The target is large ribosomal subunit protein uL18 from Spirochaetota, or possibly one domain of it: MDKKKEKLFRRKSKIRSKISGSAEKPRLTVYKSQRYIYAQIINDQDGKTICSAYTGELVSADEKKNTKSFKNIDYAVKLGKLIADKALKNNIQNIVFDRNGKIYHGRIKSLAEAARQNGLKF

The starting design is a 68-residue minibinder: YNEDDDYYMSEEQAEKMLRFLMNEVQLVREAPEKSAESLSMIEDMVEELAQFSEKYGEIALYILSLLQ

Predicted starting complex, target first:
């Protein structure tokens, strides 16, 4: 990637995102794909991903072969619990939730509420 | 725009997934001995990006190559 294009891309991303994480209060960000839900906890100040999880961790290899997707409400709740557990194991209790531009409802809401119920503060 | 079902892949969504992929690759590079679940996630991300387009699949494979 050309350095000029990379710099412009980074600037556009920063303008669109008003949510930034720190070491003390890292950013929990969520991405919904066609098949999975992905979650990462990121320290934006140091450019480090602290921990991560996705709904594929909740299922066996055989289930992955036999099922089209793993992104319904039930999986979102389980993922919220999983990412919260990983955060707590990394001594992270306070986070900033990044909806990644999505409305706070449905699967995003279910994930966030499960994470909150499982010990994360935000 | 209906944000309730925002999981259709577009170029904008593929760019967001590439950022997630880069973040996960960095995590593996910094802690390779604890990375089995991260490697599984990376493989699934690369597969989804490749199914979206040859362009993003090639970018994803380049990012994956940074583990070597």
């Amino acid at each position: 990637m050309d350095k000029k294009k990379e710099k412009l891309f980074r600037r556009k991303s920063k303008i669109r995102s008003k949510i930034s994480g720190s070491a003390e209060k890292p950013r929990l960000t969520v991405y919904k794909s066609q098949r999975y839900i992905y979650a990462q906890i990121i320290n934006d100040q140091d450019g480090k991903t602290i921990c991560s999880a996705y709904t594929g961790e909740l299922v066996s290899a055989d289930e992955k072969k036999n099922t089209k997707s793993f992104k319904n409400i039930d999986y979102a709740v389980k993922l919220g619990k999983l990412i919260a557990d990983k955060a707590l194991k990394n001594n992270i209790q306070n986070i900033v939730f990044d909806r990644n531009g999505k409305i706070y409802h449905g699967r995003i809401k279910s994930l966030a509420e499960a994470a909150r119920q499982n010990g994360l503060k935000f | 725009y209906n944000e309730d079902d925002d999981y259709y892949m577009s170029e904008e969504q593929a760019e967001k997934m590439l950022r997630f992929l880069m973040n996960e690759v960095q995590l593996v590079r910094e802690a390779p001995e604890k990375s089995a679940e991260s490697l599984s996630m990376i493989e699934d991300m690369v597969e989804e990006l490749a199914q979206f387009s040859e362009k993003y699949g090639e970018i994803a494979l380049y990012i994956l190559s940074l583990l070597q």

The site centers on the target's strands, including Tyr31, Tyr38, Gln40, Thr49, Ser52 and Tyr54, with nearby loops and helices supplying lysines and arginines. The binder meets it with two helices and an N-terminal loop. All structures and outcomes here are computed predictions, unchecked by experiment.

Every substitution is in the binder. Each trial is made on, and compared with, the working design, meaning the best so far.

## Trial 1

How do Glu30Asp and Met45Tyr rate as changes to binding? Very harmful, the prediction says.

The variant has no reliable pose. In the working design, Met45 in the second helix rests on target Tyr38, while Glu30 only grazes target Lys48. A rigid ring may fit poorly where flexible methionine sits, though neither substitution is tested alone.

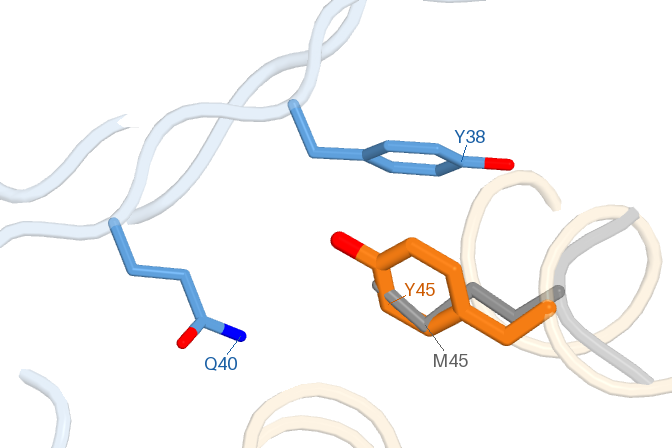
Met45Tyr, overlaid on the earlier pose near target Tyr38 and Gln40, with the old side chain gray, the new one orange and target residues blue. Each close-up shows one of several predicted models, with close polar atoms joined by dashes; the discussion ignores those that don't recur across predictions.

## Trial 2

Would a variant with Phe20Thr and Glu24Asn beat the working design? Probably not; it is predicted to fall far short.

The binder's Phe20, in the first helix, covers a broad patch around target Tyr31, Tyr38 and Gln40. Threonine hydrogen-bonds to target Tyr31 and Gln40 but gives up most of that packing. Asn24 keeps the bond to target Ser52 and loses the one to Gln40. Both shorter side chains probably leave the center underfilled.

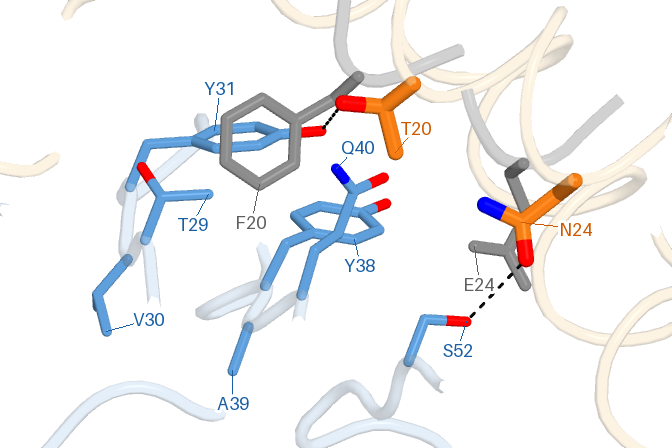
Phe20Thr and Glu24Asn with target Tyr31, Tyr38, Gln40 and Ser52.

## Trial 3

What impact do Asp6Glu, Glu12Asp, Glu15Lys and Glu24Asp have on binding? A negative one, as modelled.

Asp24 preserves the hydrogen bonds to target Gln40 and Ser52, and position 6 has little contact to lose. The visible losses come early in the first helix: position 12 gives up its salt bridge to target Arg16, and position 15 leaves target Phe9. These outlying contacts may matter.

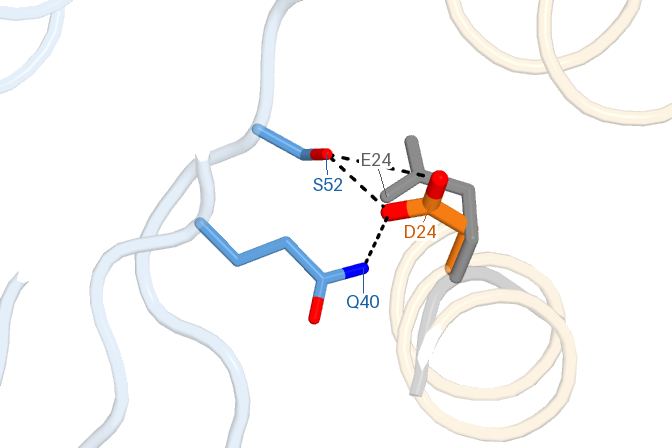
Glu24Asp with target Gln40 and Ser52.

## Trial 4

How do Glu3Asp, Gln13Glu, Glu37Arg and Glu48Met rate? Strongly harmful to binding, by prediction.

No dependable complex emerges. The binder's Glu48 normally hydrogen-bonds to target Ser33, Tyr38 and the Arg35 backbone, which methionine is poorly equipped to do. The other substitutions alter residues touching target Ile103, Tyr31 and Lys86, so the cause remains open.

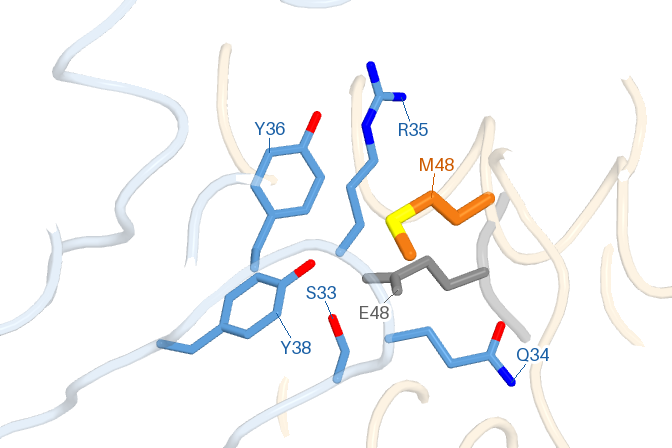
Glu48Met with target Ser33, Arg35 and Tyr38.

## Trial 5

If built, would a variant with Tyr7Asp, Tyr8Lys, Phe20Met and Ile63Gln outdo the working design? Most likely yes; it is predicted to bind better.

In the binder's loop, Asp7 still lies against target Lys32 and adds salt bridges to target Lys71 and Lys102, plausibly suiting this positive patch better than tyrosine. Met20 keeps the central packing on target Tyr31, Tyr38 and Gln40. Positions 8 and 63 make little or no contact. The credit cannot be divided, and all four substitutions enter the working design.

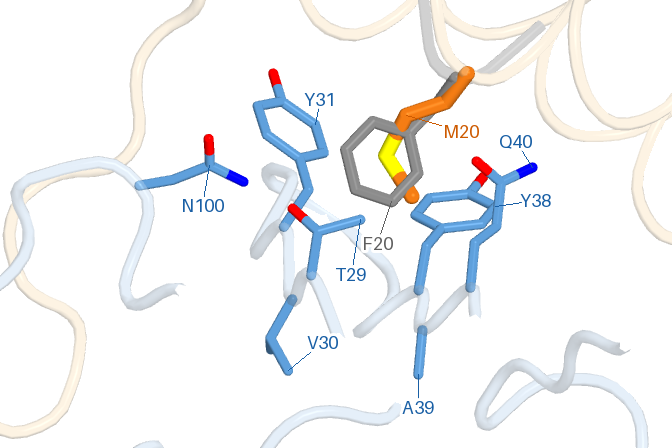
Phe20Met with target Tyr31, Tyr38, Ala39 and Gln40.

## Trial 6

How do Asp7Glu, Lys8Tyr, Leu27Phe and Gln63Ile affect binding? Negatively, the prediction suggests.

Glu7 keeps the charge but loses both salt bridges, making only a backbone hydrogen bond to target Gln34. Side-chain length may therefore matter here. Phe27 touches target Thr49 but loses leucine's contact with target Cys51. The reversions at 8 and 63 stay largely clear of the target.

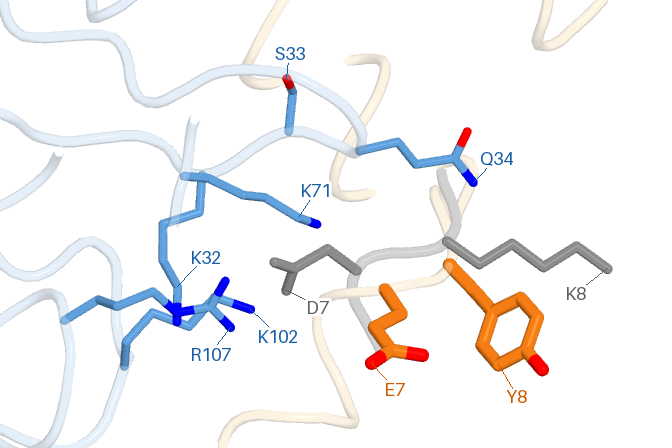
Asp7Glu and Lys8Tyr with target Lys32, Gln34, Lys71 and Lys102.

## Trial 7

How do Asp5Asn, Asn23Tyr, Glu37Arg and Asp44Ser rate as a set? Very harmful to predicted binding.

Tyr23 trades a hydrogen bond with target Gln40 for contacts around target Ile42. Arg37 pairs with target Glu57 but now faces the like charge of target Lys86, and position 5 stays out of contact. Ser44 loses aspartate's hydrogen bonds to target Tyr36 and Tyr54 and its salt bridge to target Lys64, a loss the new contacts may not offset.

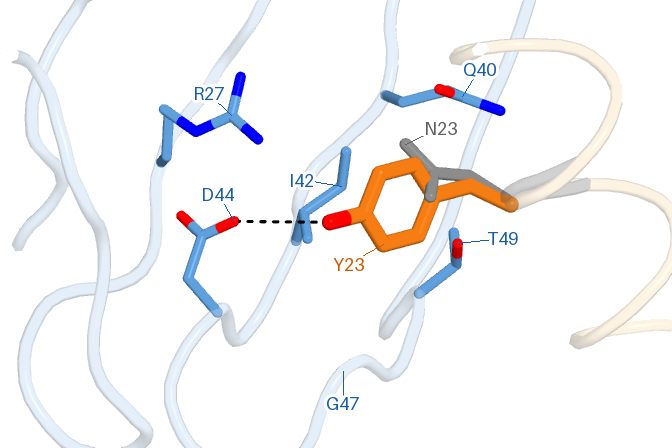
Asn23Tyr with target Gln40, Ile42, Gly47 and Thr49, the old binder overlaid on the new pose.

## Trial 8

Would Glu30Asp with Glu37Lys beat the working design? Probably not; they are predicted to be about even.

Asp30 gains a salt bridge to target Lys48. Lys37 removes the repulsion with target Glu57 but forfeits the bridge to target Lys86. Gains and losses may cancel, and neither substitution is kept.

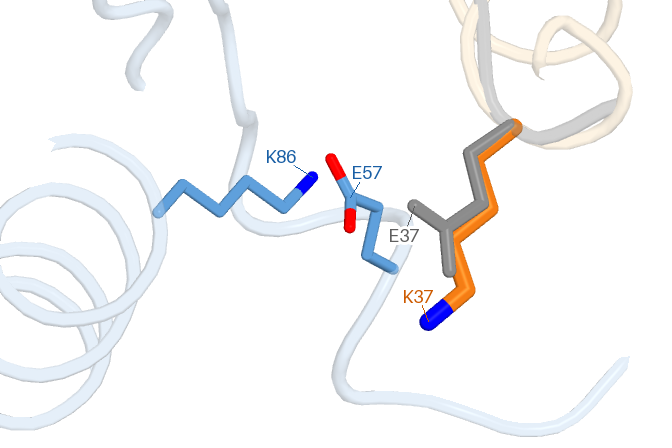
Glu37Lys with target Glu57 and Lys86, the old binder overlaid on the new pose.

## Trial 9

What is the impact of Met22Arg and Leu27Tyr on binding? Negligible, as computed.

Position 22 makes no lasting contact either way. Tyr27 retains leucine's packing on target Thr49 and Cys51 and adds target Ile50, while the binder's Met41 slips off target Ser52. A larger side chain seems tolerable at 27, but the working design stays unchanged.

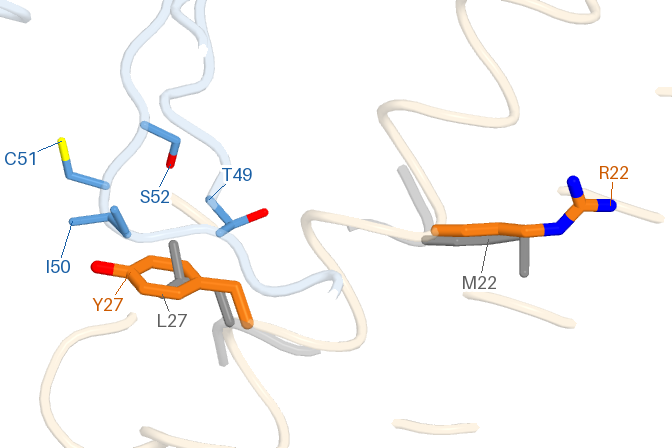
Leu27Tyr and Met22Arg with target Thr49, Ile50 and Cys51.

## Trial 10

How do Lys8Tyr, Leu27Val, Glu30Met and Ser38Gln rate? Markedly harmful, according to the prediction.

Shorter Val27 reaches target Thr49 but no longer Cys51, and Met30 loses even the light touch on target Lys48. Positions 8 and 38 hardly engage the target before or after. Such modest contact changes do not fully explain so large a drop.

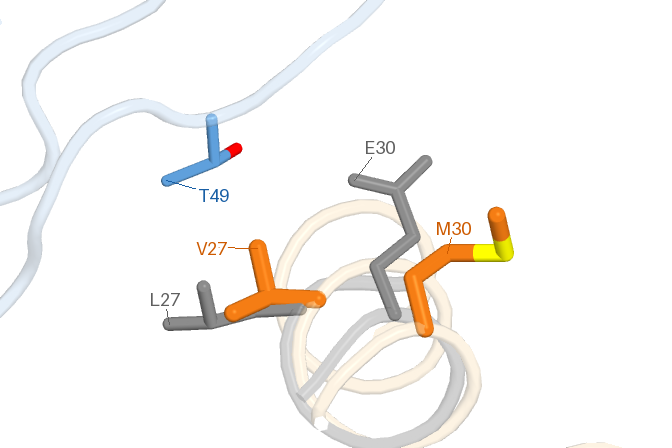
Leu27Val and Glu30Met with target Thr49, the old binder overlaid on the new pose.

## Trial 11

Would a Met17Lys and Met45Arg variant bind better than the working design? Probably not; it is expected to fall far short.

The binder cannot be placed with confidence. Both methionines normally lie against target Tyr38, and Met17 also meets target Tyr31. Burying two positive charges against these rings, on an already basic target, is plausibly costly.

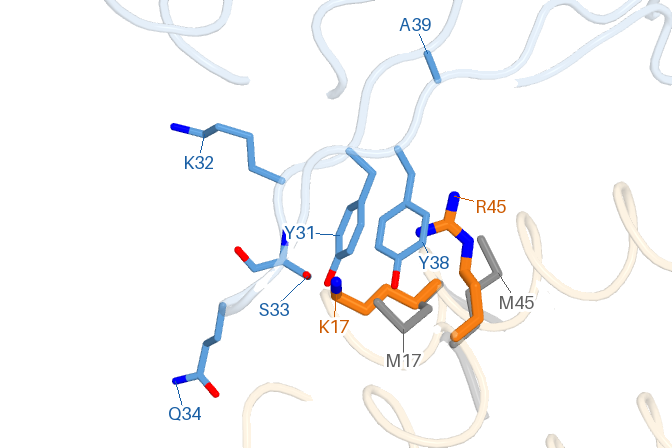
Met17Lys and Met45Arg, overlaid on the earlier pose near target Tyr31 and Tyr38.

## Trial 12

How do Asp5Tyr, Asp7Tyr, Asp44Val and Met45Tyr affect binding? Very negatively, in the prediction.

The pose is again uncertain. Position 5 has no steady partner, but replacing Asp7 and Asp44 removes the charges that pair with target Lys71, Lys102 and Lys64. Met45Tyr also recurs from trial 1, so there are several possible causes.

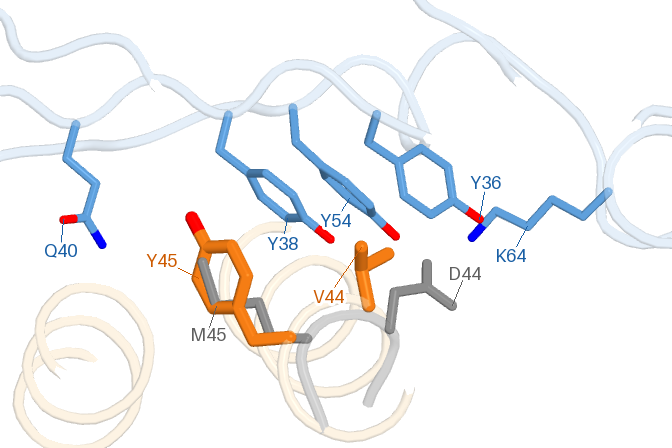
Asp44Val and Met45Tyr, overlaid on the earlier pose near target Tyr36, Tyr38, Tyr54 and Lys64.

## Trial 13

How does the pair Gln13Glu and Glu48Ile rate? Severely harmful to modelled binding.

No convincing binding mode appears. Isoleucine cannot reproduce Glu48's hydrogen bonds to target Ser33 and Tyr38, and Glu13 introduces a charge where glutamine touches target Tyr31. Trial 4 changes both positions too, so their effects remain entangled.

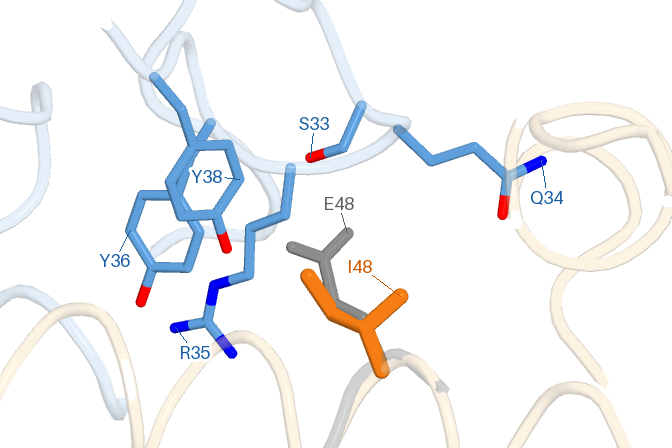
Glu48Ile, overlaid on the earlier pose near target Ser33, Arg35 and Tyr38.

## Trial 14

Would Glu3Asn, Gln26Arg, Ser38Pro and Glu48Tyr together beat the working design? Probably not; the prediction puts them far behind.

This variant also lacks a trustworthy pose. Glu3 only brushes the target near Arg107, while Gln26 normally bonds to the target's Gly47 backbone. Proline at 38 may distort the binder's second helix, and tyrosine removes the carboxylate at 48; either could be enough.

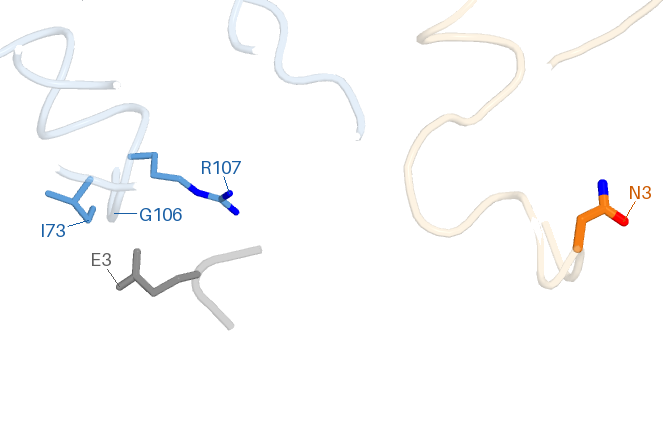
Glu3Asn, overlaid on the earlier pose near target Ile73, Gly106 and Arg107.

## Trial 15

What impact do Asn23Glu and Asp44Ala have on binding? A negative one, by computation.

Glu23 hydrogen-bonds to target Thr49 in place of Gln40. Ala44 still touches target Tyr36 and Tyr54, but loses the hydrogen bonds to both and the bridge to target Lys64. Packing alone seems insufficient at 44, although position 23 changes as well, as in trial 7.

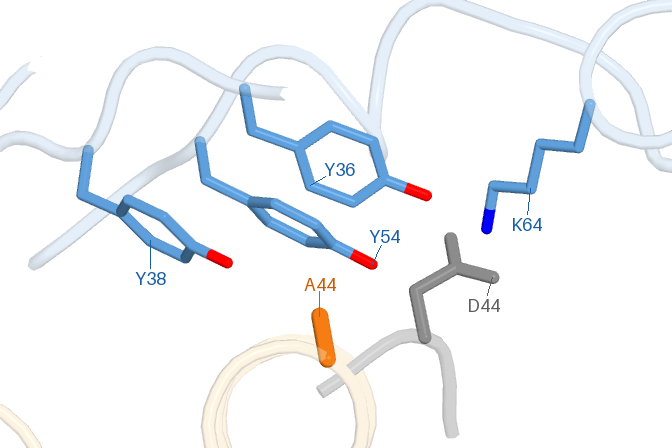
Asp44Ala with target Tyr36, Tyr54 and Lys64.

## Trial 16

How do Gln13Gly and Glu30Asp rate as changes to binding? Beneficial, the prediction says.

Gly13 gives up most contact with target Tyr31, while the binder's nearby Lys16 gains a hydrogen bond to target Thr29, despite approaching the like charge of target Arg27. Asp30 bridges to target Lys48. Removing a side chain may let the helix settle differently, but the bridge also forms in trial 8 without a net gain, so the credit is uncertain. Both substitutions join the working design.

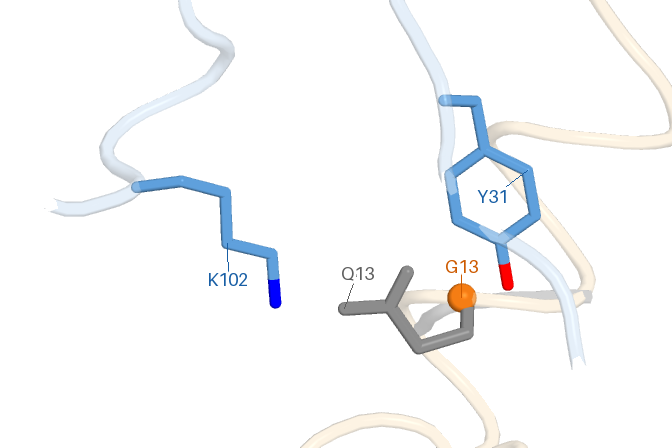
Gln13Gly with target Tyr31 and Lys102.

## Trial 17

Would a variant with Glu24Met, Asp30Glu, Met41Arg and Glu48Asp come out ahead? Probably not; its predicted binding is far worse.

The complex has no dependable arrangement. Met41 normally packs across target Tyr38, Ser52, Ala53 and Tyr54, where arginine would likely bury a charge. Met24 lacks the carboxylate that bonds to target Gln40 and Ser52. The other two substitutions change the reach of acids paired with target Lys48 and Ser33.

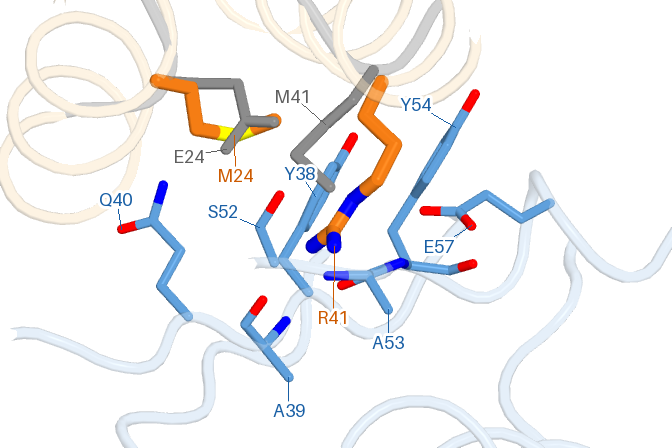
Met41Arg and Glu24Met, overlaid on the earlier pose near target Tyr38, Gln40, Ser52 and Tyr54.

## Trial 18

How do Asp6Ala, Asp7Glu, Lys16Glu and Leu27Ser affect binding? Negatively, as modelled.

In the working design, Asp7 now bridges to target Lys32, Lys71 and Arg107; glutamate pairs only with target Lys102. Glu16 stays on target Tyr31 but loses Thr29 and Asn100. Ser27 scarcely reaches target Thr49, and Ala6 loses only a faint contact. The losses at 7, 16 and 27 could all contribute.

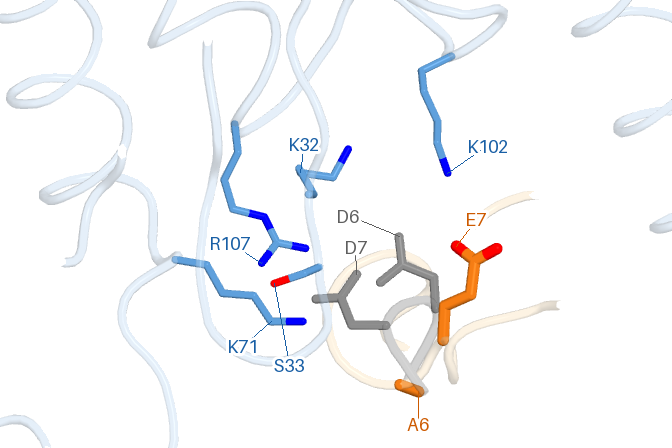
Asp7Glu and Asp6Ala with target Lys32, Lys71, Lys102 and Arg107.

## The final design

The best design overall comes from trial 16. It carries Tyr7Asp, Tyr8Lys, Gln13Gly, Phe20Met, Glu30Asp and Ile63Gln, has a confidently modelled interface, and is predicted to bind far better than the start.

Its sequence is: YNEDDDDKMSEEGAEKMLRMLMNEVQLVRDAPEKSAESLSMIEDMVEELAQFSEKYGEIALYQLSLLQ

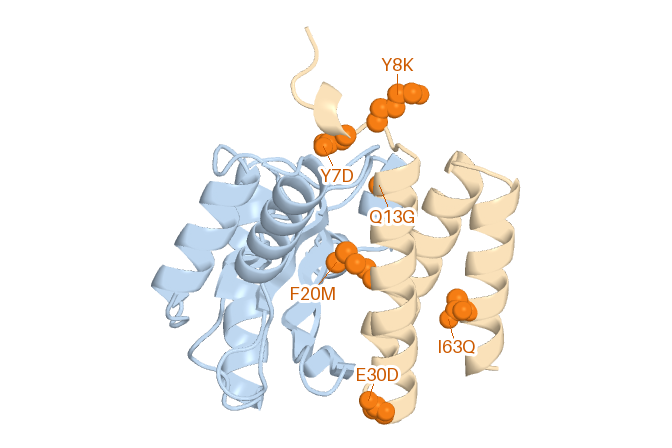
The final complex, with the target pale blue, the binder pale orange and side chains that differ from the start as orange spheres.

## What this target wants

Every trial combines substitutions, so preferences at single positions are inferences. The predictions favor an uncharged, hydrophobic center: methionines at binder positions 17, 20, 41 and 45, all meeting target Tyr38 and together extending to Tyr31 and Tyr54. Phenylalanine also fills position 20. At 27, leucine or tyrosine spans target Thr49 and Cys51, whereas variants that lose the Cys51 contact fare worse.

Around that center, the predictions favor acids of the right length. Binder Asp7 faces the basic patch around target Lys71, and Asp30 pairs with target Lys48. Binder Glu24 bonds to target Gln40 and Ser52, Asp44 to Tyr36, Tyr54 and Lys64, and Glu48 to Ser33 and Tyr38. The binder's Lys16 and Asn23 add hydrogen bonds, and position 13 can do without a side chain.

The predictions disfavor positive charges in the methionine cluster, tyrosine at 45, small residues at 20 or 27, glutamate at 7 or 13, and loss of the acid at 44. Glu48 looks best left alone, since every variant that replaces it, even with aspartate, lacks a reliable pose.